An isoleucine on a loop of KaiB, a circadian clock protein from Pseudomonadota, offers a binder both a greasy side chain and a backbone that can form hydrogen bonds. The site around it mixes further hydrophobic residues with positively charged arginines.

The target sequence is MTSDAAVPIPDPGRYKLCLFVTGSTPRSARAIENMQKICDENLHGRYDLEIIDVYENPEATRDLQIIATPTLVKILPEPLRRIIGDLSDKERVLAGLNLAPVGAAHNRSK

The starting design, a 70-residue minibinder, is GYEFREIVEDDFVILVIYSEDGKLLASLAYWFDDDEATIPIFILEELSLEVLEEGVKRFKELYEKYKALR

The two are predicted to dock like this:
């Protein structure tokens, strides 16, 4: 723990995302495709997406308390969020990740 | 013994098996849209056949219940 008020963060505008999968099942493949699409459409390059196979990395699976696959984890920005499933419902994924649509500007509505 | 926890969402149900000290031992998932039961996570260290049988029984009761409610 560093001093409290002025702690720099490595990249406050970047999302750190992990997608936990089991092998190359159709559900895992759908989750990967859906997540890439969501990232491209909403995060505009401001993300790091790591895909983790639970059979190849049991420590990460345990550390993030993954109970099923596919599971998307937003590690940053806080708070940590988990979304289980193939991520086919884009609106649910965006809401679950606390992501707001870009471009909704209140500029001169008048 | 062991502890069983149920997770119910719109698109799936999961039964999780935990050891007495809270270690995740297995999960059993039913995916409604695919009509498919899977075992996403399985850790053999402390999971006896008797506990697994009980888990499968509870899991089937769980997903049959929520299939009927849809």
């Amino acid at each position: 723990m560093t001093s409290d008020a002025a702690v720099p963060i490595p990249d406050p505008g970047r999302y750190k995302l992990c997608l936990f999968v089991t092998g190359s099942t159709p559900r895992s493949a759908r989750a990967i495709e859906n997540m890439q699409k969501i990232c491209d459409e909403n995060l505009h390059g401001r993300y790091d997406l790591e895909i983790i196979d639970v059979y190849e990395n049991p420590e990460a699976t345990r550390d993030l308390q993954i109970i099923a696959t596919p599971t998307l984890v937003k590690i940053l920005p806080e708070p940590l969020r988990r979304i289980i499933g193939d991520l086919s419902d884009k609106e649910r994924v965006l809401a679950g990740l606390n992501l707001a649509p870009v471009g909704a500007a209140h500029n001169r509505s008048k | 013994g062991y502890e069983f926890r149920e997770i119910v969402e719109d698109d799936f149900v999961i039964l999780v098996i935990y050891s007495e000290d809270g270690k995740l031992l297995a999960s059993l998932a039913y995916w409604f849209d695919d009509d498919e039961a899977t075992i996403p996570i399985f850790i053999l260290e402390e999971l006896s056949l008797e506990v697994l049988e009980e888990g499968v029984k509870r899991f089937k009761e769980l997903y049959e219940k929520y299939k009927a409610l849809r």

All structures and outcomes here are computed predictions, untested by experiment.

The isoleucine is target Ile67. At the start, binder Ile7, Leu24 and Ile41 rest against it, and binder Ser27 hydrogen-bonds to its backbone. The binder's Phe12 and Ile14 cover target Ile84, its Pro40 meets Ala68, and its Trp31 lies against Arg27, Thr69, Ile84 and Gly85. Salt bridges join binder Asp11 to target Arg92, Asp34 to Arg27 and Arg30, and Glu36 to Arg27. Every mutation is in the binder, and each design is built on and compared with the best design so far.

The Asp10Trp, Asp11Glu, Ile14His and Tyr18Trp design, modelled with the target, is seemingly a far weaker binder than the start. It has no reliable placement, so its new contacts are unknown. Asp10 and Tyr18 have little contact to lose, which casts suspicion on lengthening loop residue Asp11 at its bridge to target Arg92, or on bringing a polar histidine from the second strand against target Ile84.

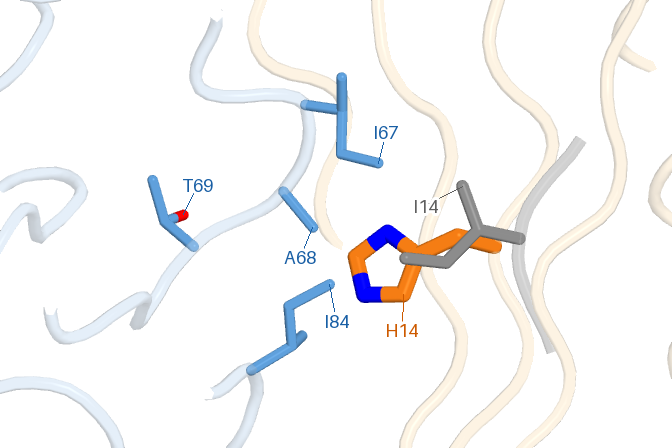
Ile14His is shown near target Ile67 and Ile84, with the old side chain gray, the new one orange and target residues blue. Dashes in these pictures mark polar contacts in a single prediction; the discussion ignores those that don't recur across predictions.

The predicted effect of Val16Arg and Leu24Arg on binding is a large reduction, and the complex is left uncertain. Val16, on the second strand, grazes target Ile67, while Leu24 leans on it from a loop. Long, charged side chains are probably poor partners for this hydrophobic residue.

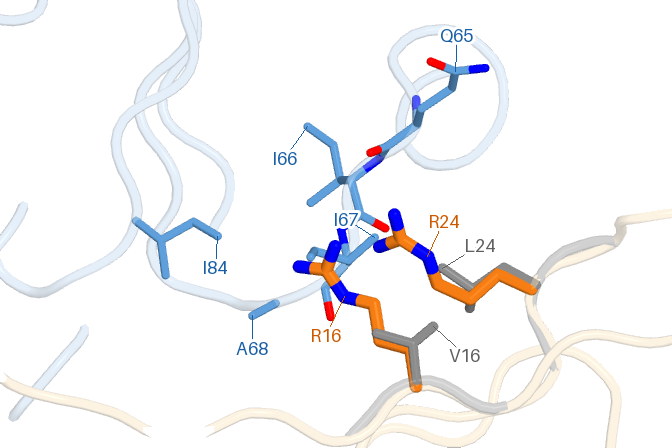
Leu24Arg and Val16Arg are overlaid on the earlier pose near target Ile66 and Ile67.

With Ser27Phe, Trp31Gln, Thr38Asp and Pro40Met, the modelled association is far weaker than in the best design so far. No dependable binding mode emerges. On the third strand, phenylalanine cannot supply the serine hydroxyl, and glutamine lacks tryptophan's broad ring. The fourth-strand mutations, beside target Arg27 and Ala68, cannot be judged separately.

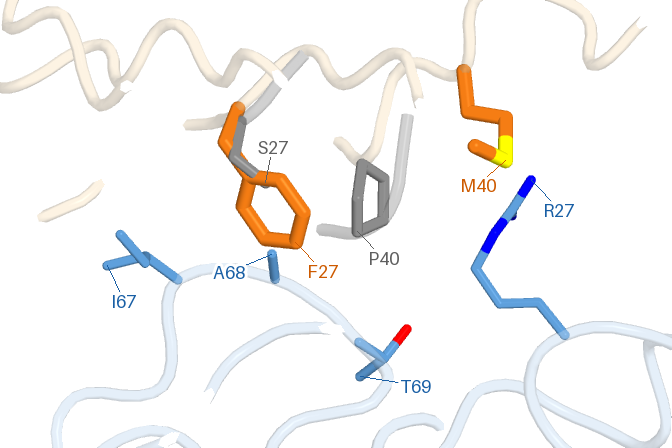
Pro40Met and Ser27Phe are overlaid on the earlier pose beside target Ile67, Ala68 and Thr69.

The predicted affinity of the Ile7Gln and Glu36Phe design decreases. On the first strand, polar Gln7 only brushes target Ile67 and Ile84, where isoleucine packs against Ile67. On the fourth, Phe36 gives up the salt bridge to target Arg27 and finds no lasting partner. Binder Ile14 and Val16 settle onto Ile67, and Trp31 onto Ala68, but apparently do not make up the loss.

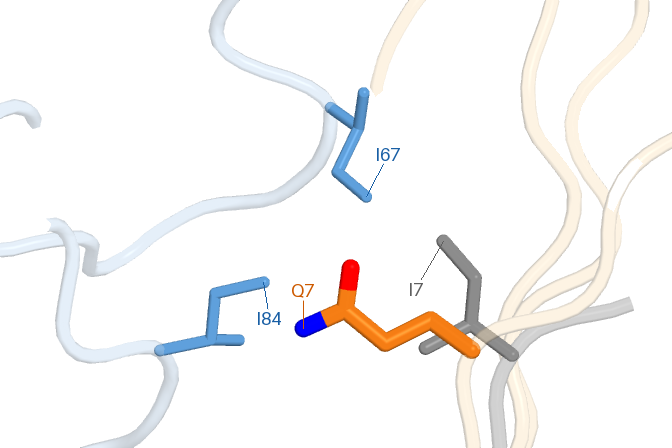
Ile7Gln is shown beside target Ile67 and Ile84.

The Asp10His, Asp11Glu, Phe12Leu and Asp34Leu design appears in the model to be a much weaker binder, with no trustworthy orientation. Leucine at loop position 34 cannot pair with target Arg27 and Arg30, leucine at 12 offers less surface to Ile84, and the acid facing Arg92 is again lengthened. Any of these could contribute.

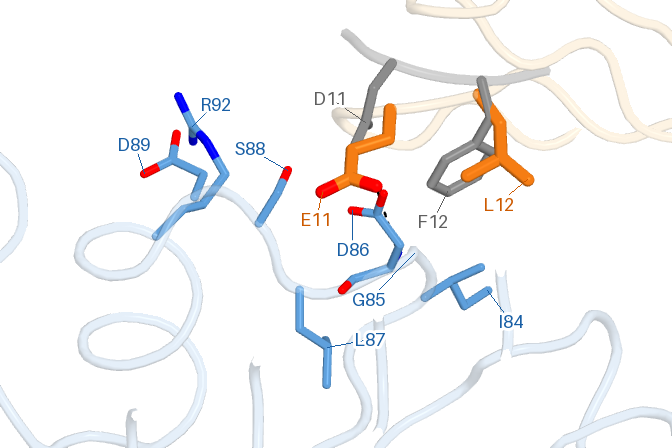
Asp11Glu and Phe12Leu are shown near target Ile84 and Arg92.

The computed effect of Ser27Ile and Ile41Met is a sharp reduction in binding, and the binder's position is unresolved. Isoleucine replaces the small hydrogen-bonding serine with branched bulk, while flexible methionine replaces a fourth-strand residue fitted against target Ile66 and Ile67. Hydrophobicity alone does not seem enough beside this loop.

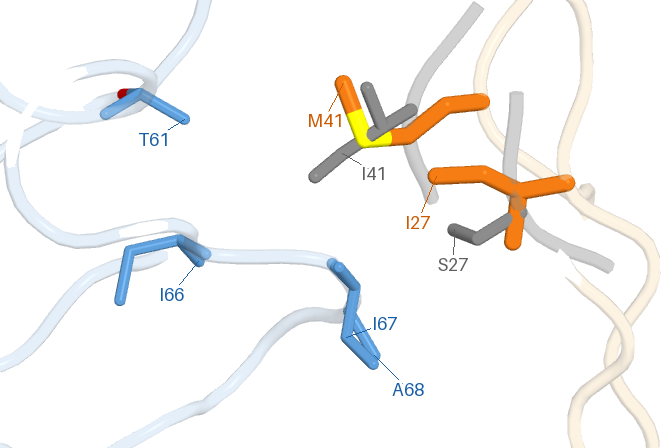
Ile41Met and Ser27Ile are shown beside target Ile66 and Ile67.

In the Arg5Glu, Ile14Thr, Ser27Gln and Trp31Tyr design, predicted binding is far weaker, and no convincing complex forms. Arg5 has no regular target partner, but Thr14 and Tyr31 both shrink side chains that cover target Ile84. Glutamine can form hydrogen bonds, yet may be too long to do so from position 27.

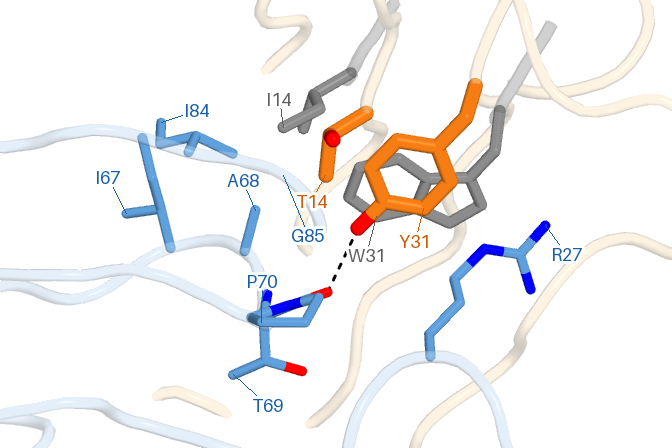
Trp31Tyr and Ile14Thr are shown near target Arg27, Ile67, Thr69 and Ile84.

The expected affinity of the Asp10Glu and Ile14Lys design falls steeply, and its placement is unreliable. Asp10Glu is a conservative mutation at a loop position with no persistent target contact. The likelier cause is therefore Ile14Lys, which puts a charge where a hydrocarbon side chain meets target Ile84.

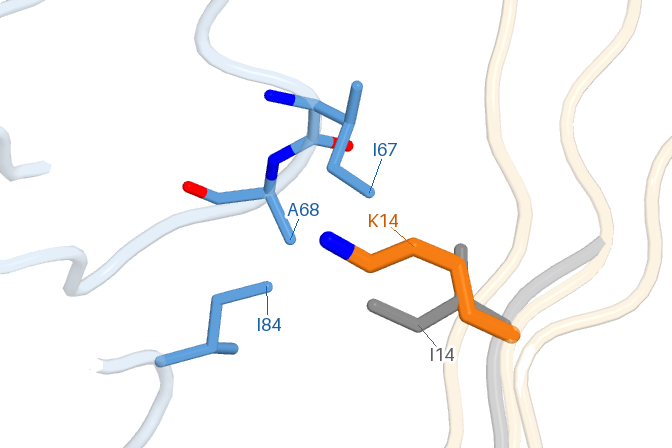
Ile14Lys is overlaid on the earlier pose near target Ile67 and Ile84.

The Glu9Asp and Pro40Met design, modelled in complex, is seemingly a stronger binder and becomes the best design so far. On the first strand, Asp9 forms a salt bridge with target Arg92 that the glutamate does not hold. Met40 keeps proline's contact with target Ala68 and reaches Thr69 as well. The binder shifts, bringing its Ile14 and Val16 onto Ile67 and its Leu24 onto Gln65. It gives up the Asp34 bridge to Arg30, the Glu36 bridge to Arg27 and the Ile41 contact with Ile67. Both mutations are carried forward, their shares of the gain unknown.

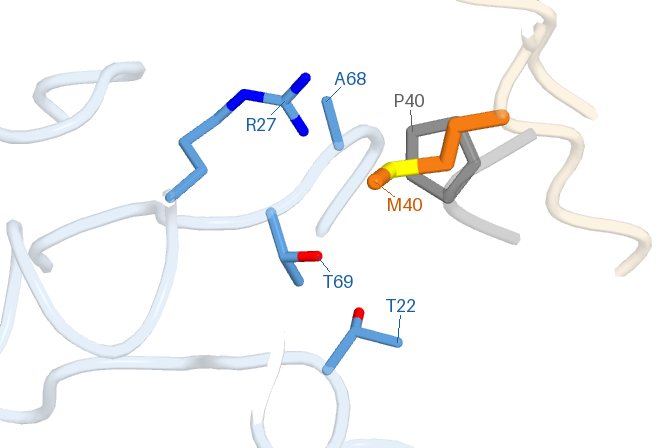
Pro40Met is shown beside target Ala68 and Thr69.

The predicted effect of Thr38Gln and Leu44Gly is a large improvement, making this the best design so far, and both are kept. Thr38, on the fourth strand, has no stable partner, whereas the longer Gln38 lies against target Ala68 and hydrogen-bonds to the backbone and side chain of Thr69. Gly44 drops leucine's faint contacts with target Thr61, Arg62 and Ile66, and may loosen its loop. The binder moves again, restoring the bridges from its Asp34 to Arg30 and its Glu36 to Arg27. Binder Met40 trades Thr69 for Ile67, and Phe42 eases away from Ile66 and Ile67. The glutamine's hydrogen bonds are a plausible, though not isolated, source of the gain.

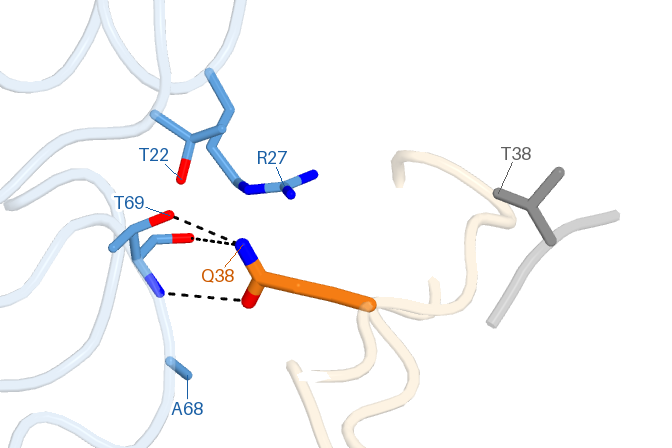
Thr38Gln is shown near target Ala68 and Thr69, with the old binder overlaid on the new pose.

With Asp34Tyr and Gln38Gly, the modelled association is weaker than in the best design so far. Tyr34 rests on target Pro26, Arg27 and Asp86 and hydrogen-bonds to Asp86, but forfeits the salt bridges to Arg27 and Arg30. Gly38 loses the glutamine's hold on Ala68 and Thr69, and binder Trp31 exchanges Pro70 for Ala68. The new aromatic contacts apparently do not repay the lost polar ones.

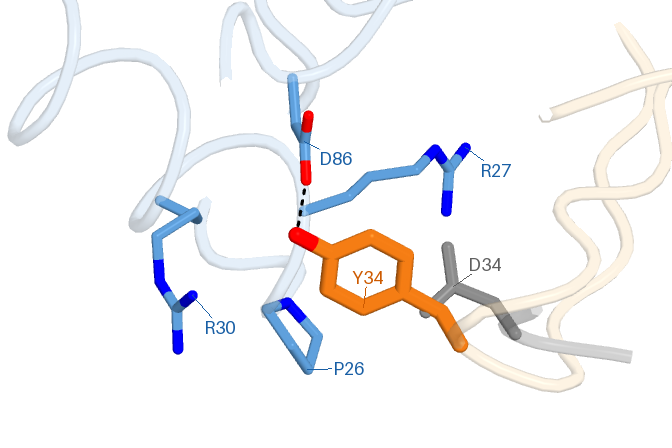
Asp34Tyr is shown among target Pro26, Arg27, Arg30 and Asp86.

The predicted affinity of the Ser27Val and Trp31Tyr design drops greatly, leaving no credible binding mode. In the best design so far, Ser27 both touches and hydrogen-bonds to target Ile67, and Trp31 spans Arg27, Thr69, Pro70, Ile84 and Gly85. Even modest replacements seem poorly tolerated as a pair, perhaps because valine lacks the hydroxyl and tyrosine covers less area.

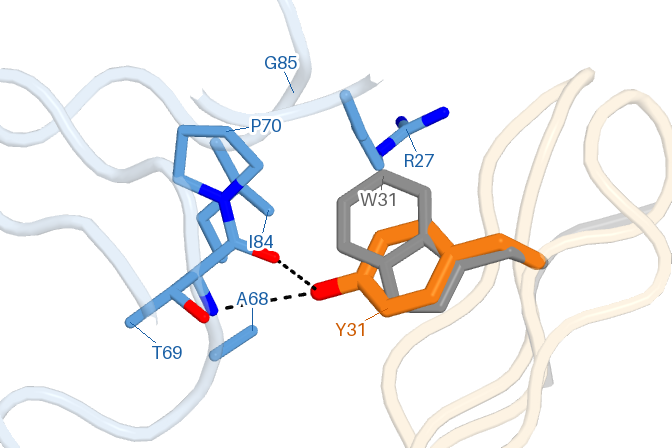
Trp31Tyr is shown near target Arg27, Thr69, Pro70, Ile84 and Gly85.

The Arg5Glu, Ile7Val, Phe42Tyr and Lys57Arg design is seemingly a stronger binder in the model, and all its mutations pass into the new best design so far. Phe42, on the fourth strand, only skims target Thr61 and Ile66, but Tyr42 hydrogen-bonds to the Ile66 backbone, presumably through its added hydroxyl. Val7 nestles against target Ile67, which the isoleucine now scarcely reaches. Position 5 and helical position 57 stay out of steady contact, so the contacts suggest no role for them.

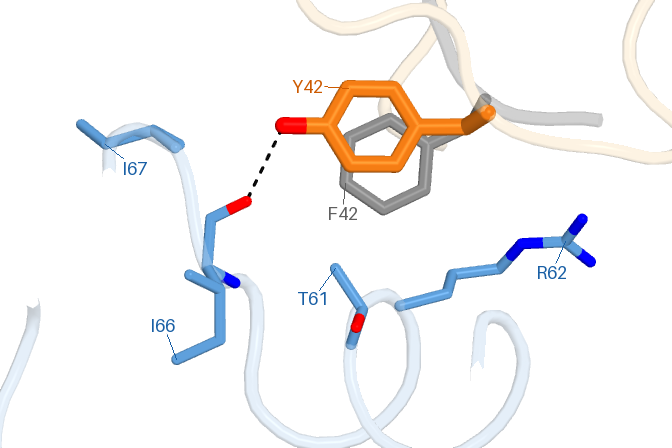
Phe42Tyr is shown near target Thr61, Arg62, Ile66 and Ile67.

The computed effect of Phe12Tyr and Tyr42Arg is a reduction in binding. Tyr12 still covers target Ile84 and Arg42 still hydrogen-bonds to the Ile66 backbone, so their own contacts do not explain it. Neighbouring binder Ile43, however, loses its backbone hydrogen bond to target Arg62, possibly because a positive charge is unwelcome near that arginine.

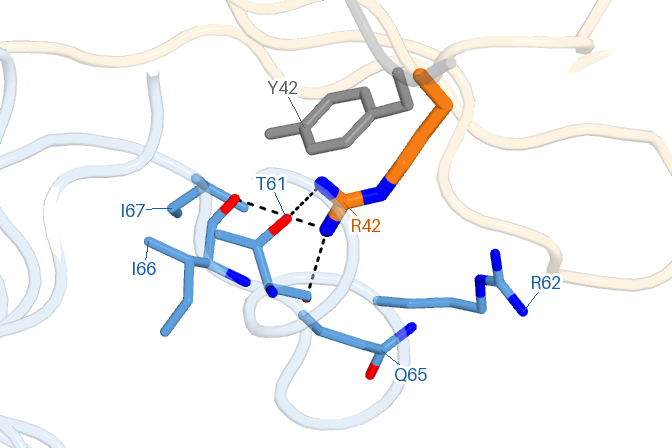
Tyr42Arg is shown near target Arg62, Gln65 and Ile66.

In the Ile14Phe and Ser27Met design, predicted binding is far weaker, and the complex cannot be placed with confidence. Both original residues now sit against target Ile67. Larger side chains may crowd it, and methionine also removes the hydroxyl available to its backbone.

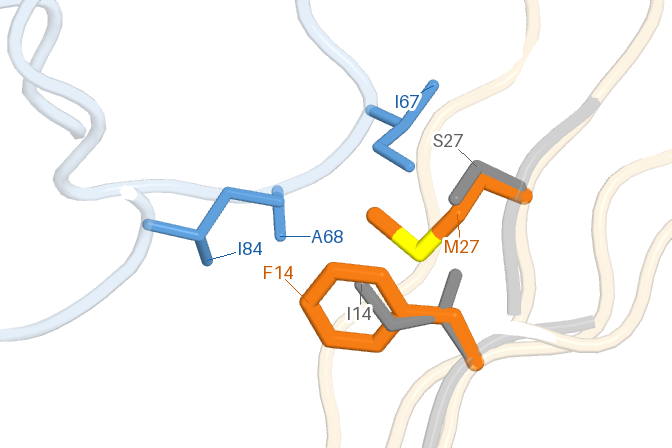
Ile14Phe and Ser27Met are overlaid on the earlier pose near target Ile67, Ala68 and Ile84.

The expected affinity of the Gln38Glu and Ile43Val design is roughly maintained, and neither mutation is kept. Glu38 preserves the hydrogen bonds to target Thr69, touches Ala68 and adds a salt bridge with Arg27. In the following loop, the shorter Val43 keeps the backbone bond to target Arg62 but no longer reaches Pro58. Gain and loss may cancel, or both may be small.

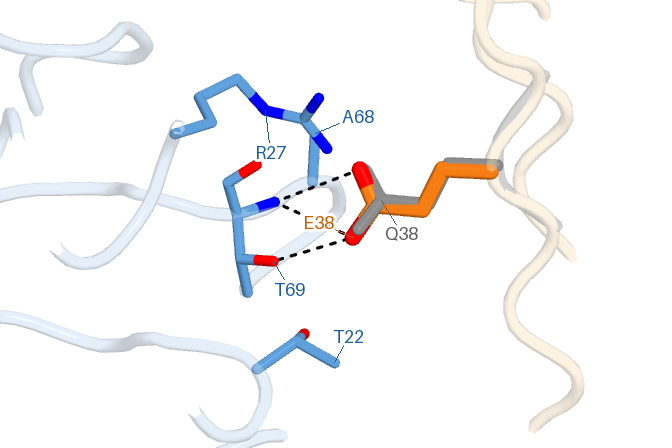
Gln38Glu is shown near target Arg27, Ala68 and Thr69, with the old binder overlaid on the new pose.

The Met40Ile and Tyr42Ile design, as modelled, is seemingly a weaker binder. Ile40 still meets target Ile67 and Ala68 but falls short of Val54, which methionine reaches. Ile42 leans on target Arg62 and has no side-chain group to bond with the Ile66 backbone. Reach and hydrogen bonding may both matter along this strand.

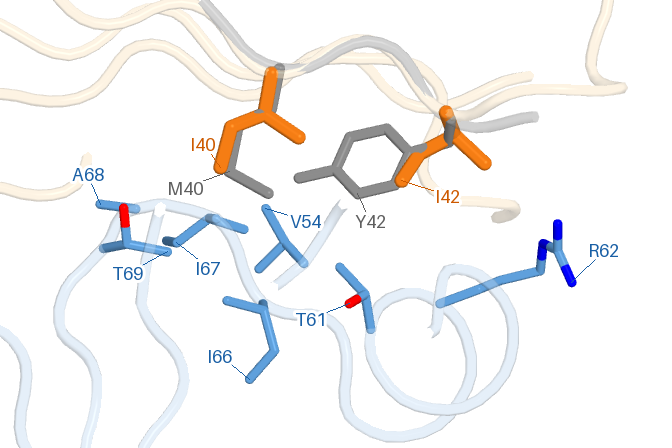
Met40Ile and Tyr42Ile are shown near target Val54, Arg62, Ile66, Ile67 and Ala68.

The best design overall carries Arg5Glu, Ile7Val, Glu9Asp, Thr38Gln, Pro40Met, Phe42Tyr, Leu44Gly and Lys57Arg. It is predicted to bind far better than the start, with a confidently modelled interface.

Its sequence is GYEFEEVVDDDFVILVIYSEDGKLLASLAYWFDDDEAQIMIYIGEELSLEVLEEGVRRFKELYEKYKALR

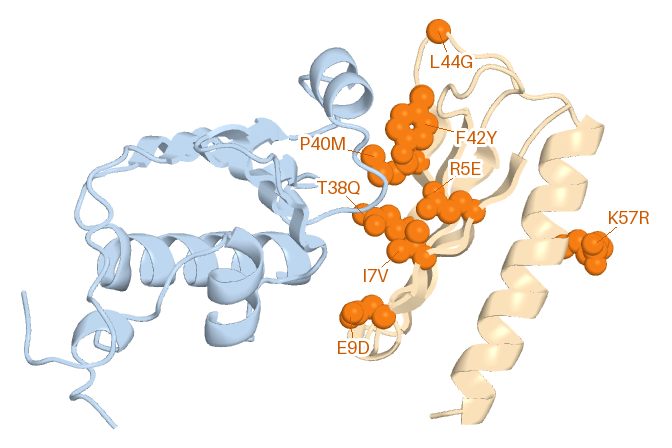
The whole final complex is shown with the target pale blue, the binder pale orange and side chains differing from the start as orange spheres.

The predictions favor a binder that surrounds target Ile67 with hydrophobic side chains and hydrogen-bonds to the loop that carries it. Compact aliphatic residues suit binder positions 7, 14 and 16, and a long methionine at 40 extends to target Val54 and Ala68. Binder Phe12 and Trp31 cover target Ile84, with the tryptophan also spanning Arg27, Pro70 and Gly85. The favored hydrogen bonds run from binder Ser27 to the Ile67 backbone, from Tyr42 to the Ile66 backbone, from glutamine or perhaps glutamate at 38 to Thr69, and from the backbone of 43 to Arg62. Acids at binder positions 9, 34 and 36 complement target Arg92, Arg27 and Arg30.

The predictions disfavor charged or polar replacements in the hydrophobic cover of Ile67 and Ile84, and trading the acids for hydrophobic residues. Every design that replaces binder Ile14, Ser27 or Trp31 fares far worse in the model. Those mutations always come with others, and Trp31 never changes without Ser27, so their individual importance remains an inference, but the predictions favor leaving all three in place.